# Building a nanobody against tubulin-specific chaperone A, one trial at a time

The target is tubulin-specific chaperone A from a yeast of the family Saccharomycodaceae.

Target sequence: MPPSKLYIKTKALERLLKEEDYYKKELQDQQKLVNTLKDDKSVDPYELKKHIEVLQDTERLFPSLYQKIDEFKVDLENYLKEFSKDSGVSSVQNESSESAPNTNTEAPTANGHGSLSPIDKVEIETLQPLIDELLQKATLAVKNFNSLH

Starting binder, a nanobody, numbered straight along the chain: QVQLVESGGGSVQAGGSLRLSCAASGTTFPINLRGWFRQAPGKEREGVAALNTVKGTTYYADSVKGRFTVSLDNAKNTVYLQMNSLKPEDTALYYCAALVLRRGPSGYLSPSYYWGQGTQVTVSA

Every structure and every binding outcome below is computed; none has been measured.

## Trial 1: position 52

Where tyrosine takes the place of Asn52, in the binder's CDR2, this binder's predicted affinity falls a long way. In the parent, which here is the starting design, Asn52 rests against the target's Val122 and hydrogen-bonds to its Glu125. With tyrosine, the model finds no placement it can trust, so the new contacts can't be read. A likely reason is size: tyrosine is much bulkier than the compact, polar asparagine. The parent stays as it was.

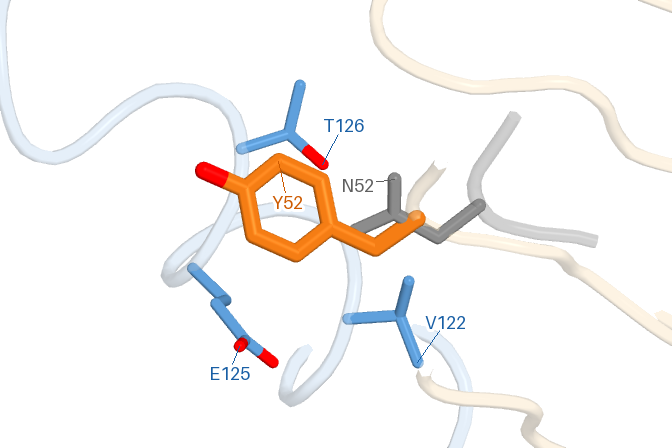
Tyrosine in place of Asn52, near Val122, Glu125 and Thr126 of the target; the old side chain is gray, the new one orange and the target's residues blue. Here and below, any dashes link polar atoms that lie close in one sampled model; a bond that most other predictions lack is treated as absent in the text.

## Trial 2: position 51

The complex between the target and the variant with methionine in place of Leu51 is predicted to bind about as tightly as the parent. Leu51 is the CDR2 neighbor of Asn52, yet it only grazes the target's Val122, and methionine does the same. Both side chains are nonpolar and similar in size, which probably explains why so little happens. The change is not kept.

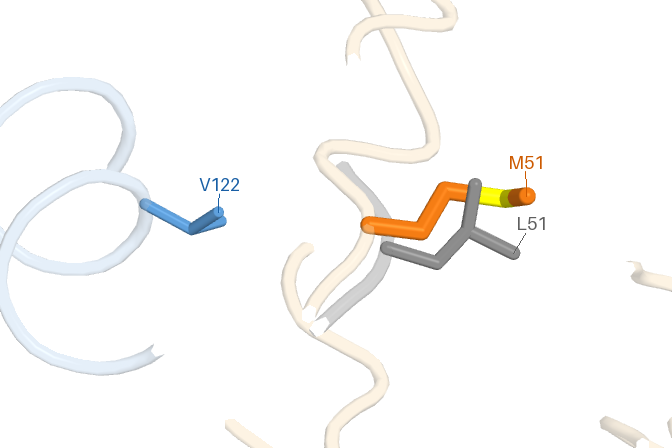
Methionine in place of Leu51, near Val122 of the target.

## Trial 3: position 101

Glutamate in place of Leu101, in CDR3, and its consequence for complex formation: a large predicted loss. Leu101 lies against Thr126 and Leu130 of the target. Glutamate keeps only a marginal touch on Thr126. Nearby, the binder's Pro111 loses its contacts with Tyr7 and Lys11, while Tyr95 picks up one with Met1. The inference is that a charged side chain is a poor partner for oily Leu130. The parent is unchanged.

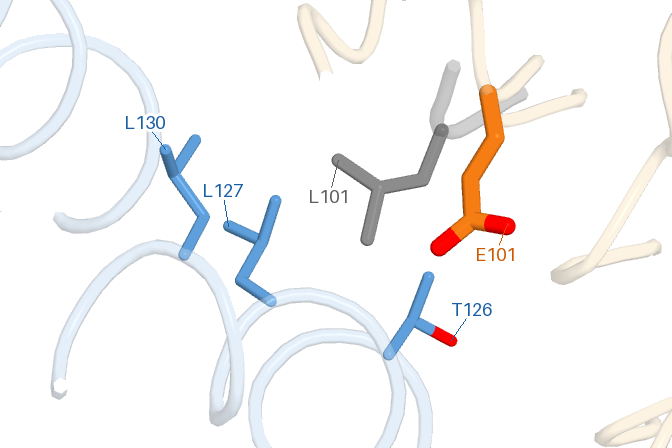
Glutamate in place of Leu101, near Thr126, Leu127 and Leu130 of the target.

## Trial 4: positions 28, 57 and 113

Three changes come together: glycine in place of Thr28 (CDR1), serine in place of Thr57 (CDR2) and leucine in place of Tyr113 (CDR3). Relative to the parent, the trio is predicted to weaken the association with the target. Position 28 has no steady contact before or after, and position 57 only skims Glu125 either way. Tyr113 lies against the target's Tyr7 and Glu123 and hydrogen-bonds to Glu123; leucine keeps only Tyr7. Contacts also reshuffle around the binder's Leu33 and Ala50. Position 113 changes most, but the trial doesn't isolate it. None of the three is carried forward.

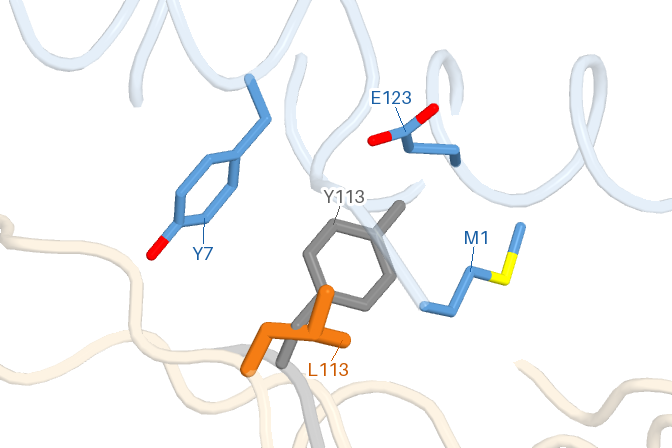
Leucine in place of Tyr113, near Met1, Tyr7 and Glu123 of the target.

## Trial 5: positions 112 and 113

Let's talk about glycine in place of Ser112 and asparagine in place of Tyr113, neighbors in CDR3. Together they are predicted to help binding, and this pair becomes the new parent. Position 112 merely brushes Tyr7 in both versions. Asn113 still lies against Tyr7 but, like leucine before it, gives up Glu123, so losing that contact can't by itself explain the previous result. Elsewhere, the binder's Arg45 gains a hydrogen bond to the backbone of Pro2, and Tyr95 reaches Met1. These gains may contribute, but the contacts don't settle which change matters.

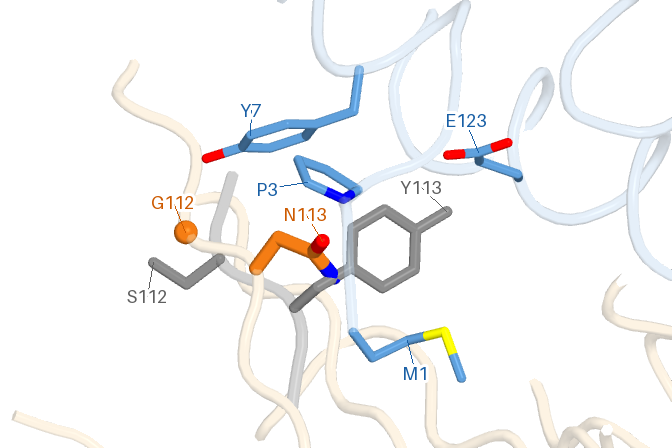
Asparagine in place of Tyr113 and glycine in place of Ser112, near Met1, Pro3, Tyr7 and Glu123 of the target.

## Trial 6: position 111

Where alanine replaces Pro111 in CDR3, this binder's predicted affinity climbs. Pro111 sits against the target's Tyr7 and Leu130. Alanine gives up that packing, and its backbone hydrogen-bonds to Tyr7 and Lys11 instead. Alanine is smaller than proline and its backbone is less constrained, which may be what lets the loop make these bonds. This is a single change, so the predicted gain belongs to it alone. Ala111 joins the parent.

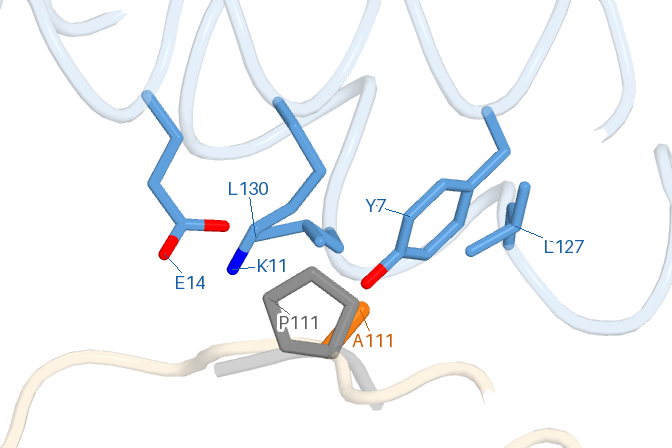
Alanine in place of Pro111, near Tyr7, Lys11, Glu14, Leu127 and Leu130 of the target.

## Trial 7: positions 33, 110 and 113

This trial combines asparagine in place of Leu33 (CDR1), asparagine in place of Ser110 (CDR3) and leucine in place of Asn113. The complex between the target and this variant is predicted to bind far less tightly than the parent. Leu33 covers Val122 and Thr126; its replacement bonds to the backbone of Glu125 and Thr126 and leaves Val122. Position 110 trades a hydrogen bond with Glu14 for one with Lys18. Leu113 keeps Tyr7 and adds Leu127, but its backbone bond to Tyr7 is gone. The whole binder also shifts on the target. Putting a polar group where leucine covered a valine may be part of the cost, though three changes share the result. The parent stands.

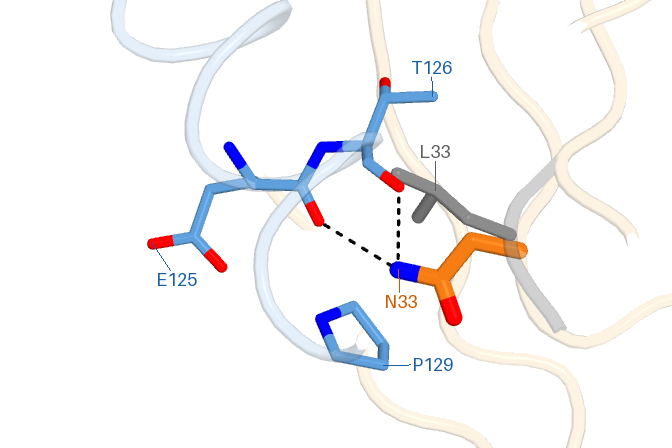
Asparagine in place of Leu33, near Glu125, Thr126 and Pro129 of the target, with the old binder laid onto the new pose.

## Trial 8: positions 55, 111 and 112

Histidine in place of Lys55 (CDR2), valine in place of Ala111 and lysine in place of Gly112, and their joint consequence for complex formation: a predicted loss. Lys55 forms a salt bridge with the target's Glu125; histidine only leans on it. Val111 gains contact with Tyr7, Leu127 and Leu130, and its backbone bonds to Lys11 and Glu14. Position 112 still just brushes Tyr7, and Ser110 loses its bond to Glu14. Histidine is usually less positively charged than lysine, so a weaker charge pairing is one possible reason. The parent keeps its residues.

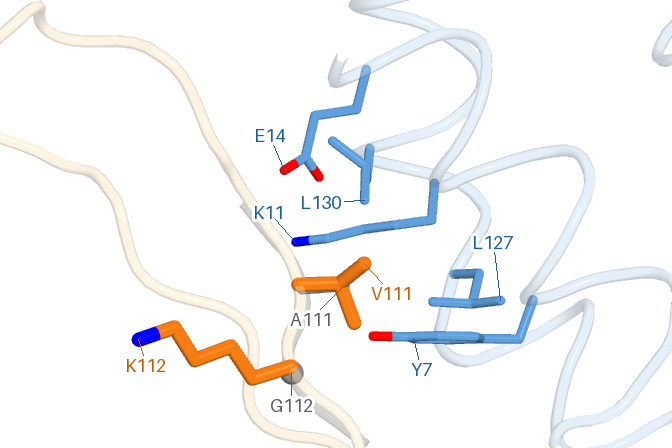
Valine in place of Ala111 and lysine in place of Gly112, near Tyr7, Lys11, Glu14, Leu127 and Leu130 of the target.

## Trial 9: positions 59 and 112

Here arginine stands in place of Tyr59 (CDR2) and tyrosine in place of Gly112. Relative to the parent, the pair is predicted to leave the association with the target essentially unaltered. Tyr59 sits against Pro118 and Val122, and arginine touches the same two residues, perhaps because its long carbon stem can cover them as the ring did. Position 112 continues to skim Tyr7, even with a large aromatic side chain. Neither change is carried forward.

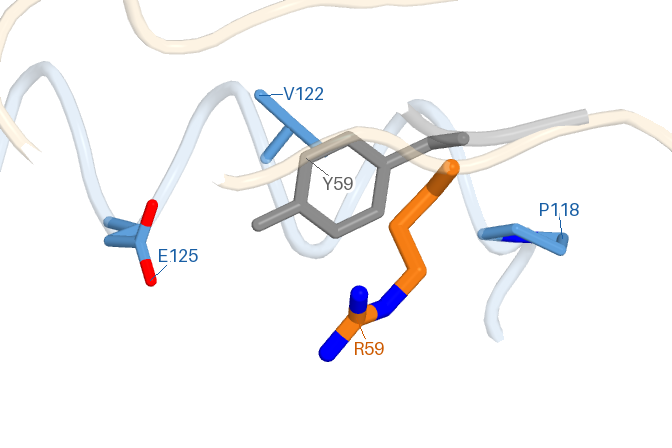
Arginine in place of Tyr59, near Pro118, Val122 and Glu125 of the target.

## Trial 10: position 111

Let's talk about glutamate in place of Ala111. It is predicted to hurt binding badly. The backbone bond to Tyr7 survives, but the one to Lys11 disappears. The new side chain touches Tyr7 and comes close to the target's Glu123, and two negative charges near each other should repel, a plausible reason for the drop. Ser110 also loses its bond to Glu14. Ala111 stays in the parent.

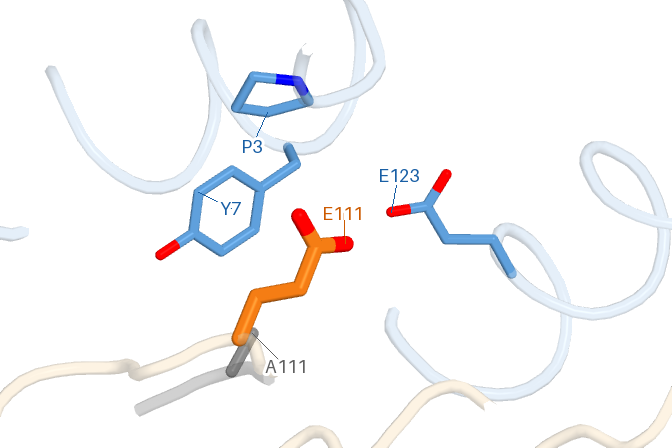
Glutamate in place of Ala111, near Pro3, Tyr7 and Glu123 of the target, with the old binder laid onto the new pose.

## Trial 11: position 113

Where arginine replaces Asn113, this binder's predicted affinity slips. That is surprising from the contacts alone. Asn113 lies against Tyr7 and bonds to it through its backbone. Arginine keeps both interactions, adds Pro3 and forms a salt bridge with the target's Glu123. Nothing in the modelled contacts explains the loss, a reminder that an extra salt bridge need not bring a gain. Asn113 remains.

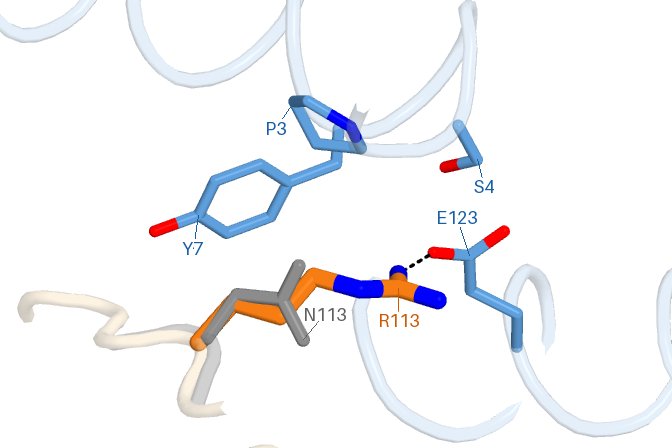
Arginine in place of Asn113, near Pro3, Ser4, Tyr7 and Glu123 of the target.

## Trial 12: positions 59, 108 and 112

The changes are serine in place of Tyr59, tryptophan in place of Tyr108 (CDR3) and aspartate in place of Gly112. The complex between the target and this variant is predicted to bind about as tightly as the parent. Ser59 keeps Pro118 but loses Val122. Tyr108 only grazes Asp21 and Lys137, whereas tryptophan settles against Leu17, Lys18 and Lys137. Position 112 is as marginal as ever. The larger aromatic surface at 108 may offset the smaller residue at 59, but the trial can't show that. The parent is retained.

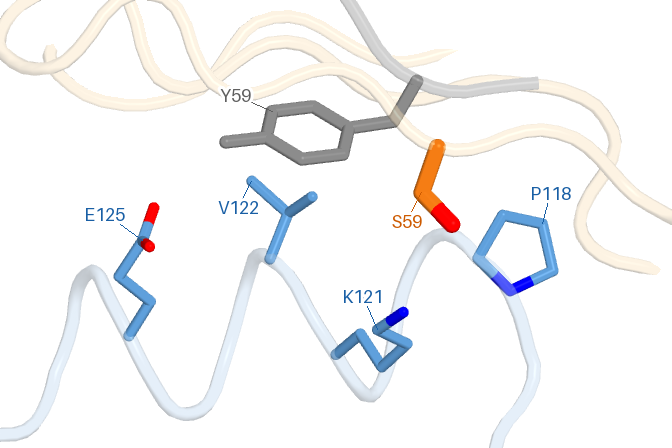
Serine in place of Tyr59, near Pro118, Lys121, Val122 and Glu125 of the target.

## Trial 13: positions 55, 109 and 111

Asparagine in place of Lys55, phenylalanine in place of Leu109 (CDR3) and glycine in place of Ala111, and their joint consequence for complex formation: a large predicted loss. Asn55 hardly reaches Glu125, and being uncharged it cannot replace lysine's salt bridge, one likely contributor. Phe109 keeps Leu130 but gives up Pro129 for Glu14. Gly111 retains its backbone bond to Tyr7 and loses the one to Lys11. The binder also shifts on the target, so the blame can't be divided. All three are dropped.

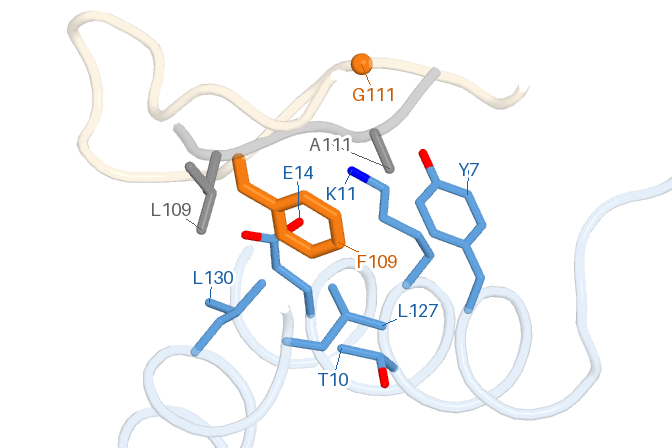
Phenylalanine in place of Leu109 and glycine in place of Ala111, near Tyr7, Thr10, Lys11, Glu14, Leu127 and Leu130 of the target, with the old binder laid onto the new pose.

## Trial 14: position 108

Relative to the parent, serine in place of Tyr108 is predicted to leave the association with the target about the same. Tyrosine has only a glancing contact with Asp21 and Lys137 here, and serine makes a hydrogen bond to Lys137. Since the tyrosine contributes little contact in this parent, losing its ring probably costs little. Tyr108 stays.

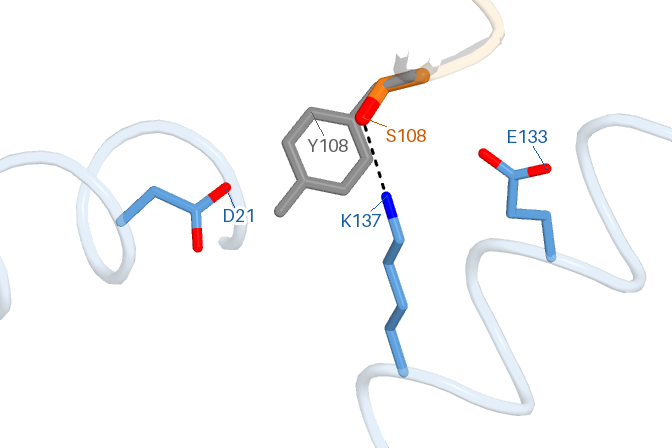
Serine in place of Tyr108, near Asp21, Glu133 and Lys137 of the target.

## Trial 15: positions 101, 108 and 110

Let's talk about valine in place of Leu101, arginine in place of Tyr108 and threonine in place of Ser110, all in CDR3. Together they are predicted to help binding, and all three enter the new parent. Val101 moves from Pro129 and Leu130 to Thr126 and Leu127. Arg108 forms a salt bridge with the target's Asp21, although it also sits close to the like-charged Lys137. Thr110 keeps the hydrogen bond to Glu14. The new pairing of opposite charges at Asp21 is a reasonable candidate for the gain, but no variant tests it alone.

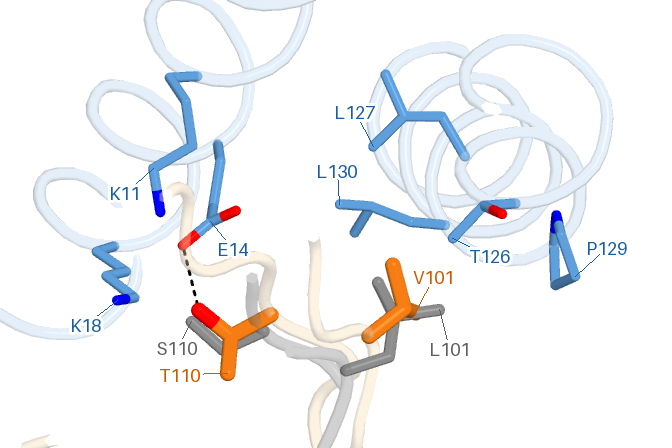
Valine in place of Leu101 and threonine in place of Ser110, near Lys11, Glu14, Lys18, Thr126, Leu127, Pro129 and Leu130 of the target.

## Trial 16: positions 57, 97 and 113

Where glutamine replaces Thr57, valine replaces Ala97 (CDR3) and phenylalanine replaces Asn113, this binder's predicted affinity is roughly preserved. Position 57 loses even its faint touch on Glu125. Val97 swaps Met1 for Ile119. Asn113 bonds to the backbone of Met1; phenylalanine can't, but it lies against Pro3 and Tyr7 and keeps the backbone bond to Tyr7. Aromatic contact may compensate for the missing hydrogen bond. The parent carries on unchanged.

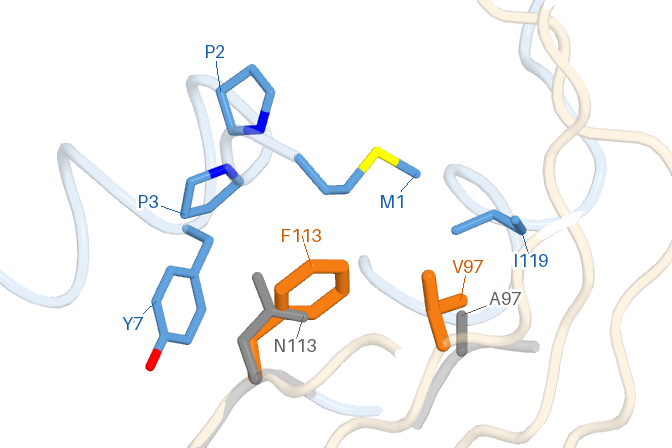
Phenylalanine in place of Asn113 and valine in place of Ala97, near Met1, Pro2, Pro3, Tyr7 and Ile119 of the target.

## Trial 17: positions 57, 101 and 111

The changes are arginine in place of Thr57, tryptophan in place of Val101 and lysine in place of Ala111. The complex between the target and this variant is predicted to bind far less tightly than the parent. Yet Arg57 gains a salt bridge with Glu125, and Trp101 touches Tyr7, Glu123, Thr126 and Leu127. At 111, the backbone bond moves from Lys11 to Tyr7. The binder shifts, and Phe37 and Arg45 lose Pro2. Tryptophan's bulk may force that shift, though the trial doesn't separate the three. None is kept.

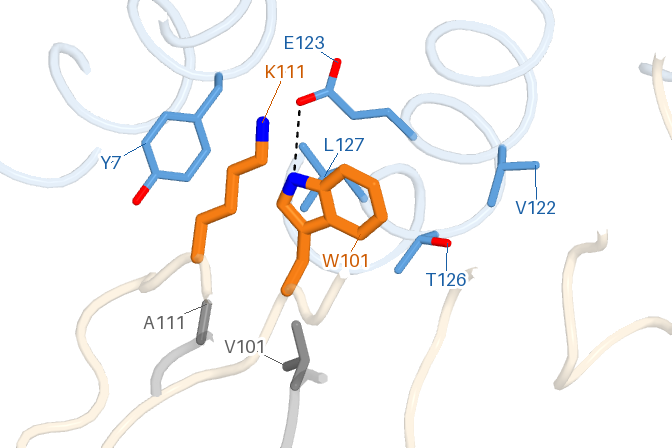
Tryptophan in place of Val101 and lysine in place of Ala111, near Tyr7, Val122, Glu123, Thr126 and Leu127 of the target, with the old binder laid onto the new pose.

## The best design

The overall best is the variant from trial 15, predicted to bind far better than the start. It carries Val101, Arg108, Thr110, Ala111, Gly112 and Asn113.

Final binder sequence: QVQLVESGGGSVQAGGSLRLSCAASGTTFPINLRGWFRQAPGKEREGVAALNTVKGTTYYADSVKGRFTVSLDNAKNTVYLQMNSLKPEDTALYYCAALVVRRGPSGRLTAGNYWGQGTQVTVSA

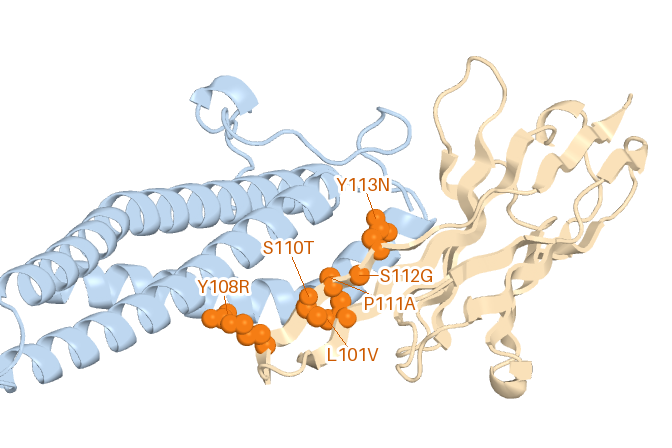
The whole final complex, with the target pale blue, the binder pale orange and the side chains that differ from the start shown as orange spheres.

## What this target wants from a binder

The predictions favor a binder that covers the target's helical stretch from Pro118 to Glu133 while CDR3 reaches Met1, Tyr7, Lys11, Glu14 and Asp21.

In CDR2, keep a compact polar residue at 52, where asparagine meets Val122 and Glu125; tyrosine is heavily penalized. Lysine at 55 looks worth keeping, but its replacements were only tried in groups. In CDR1, leucine at 33 suits Val122, with the same caution.

In CDR3, position 101 calls for a modest nonpolar side chain. Leucine and valine both serve, glutamate does not, and tryptophan appears only in a losing group. Position 111 favors small, uncharged alanine: it improves on proline, and glutamate there is costly. Valine, glycine and lysine at 111 all sit in losing groups. Asparagine is the safest choice at 113. Arginine is worse despite its salt bridge, leucine appears in two losing groups, and phenylalanine is tolerated in a mixed one.

Position 108 is forgiving, and arginine there can pair with Asp21. Positions 51 and 59 also tolerate change, though 59 was only tested in groups. Above all, avoid placing negative charge against Leu130 or Glu123, and don't count contacts as proof of affinity: several variants gain them and are still predicted to bind worse.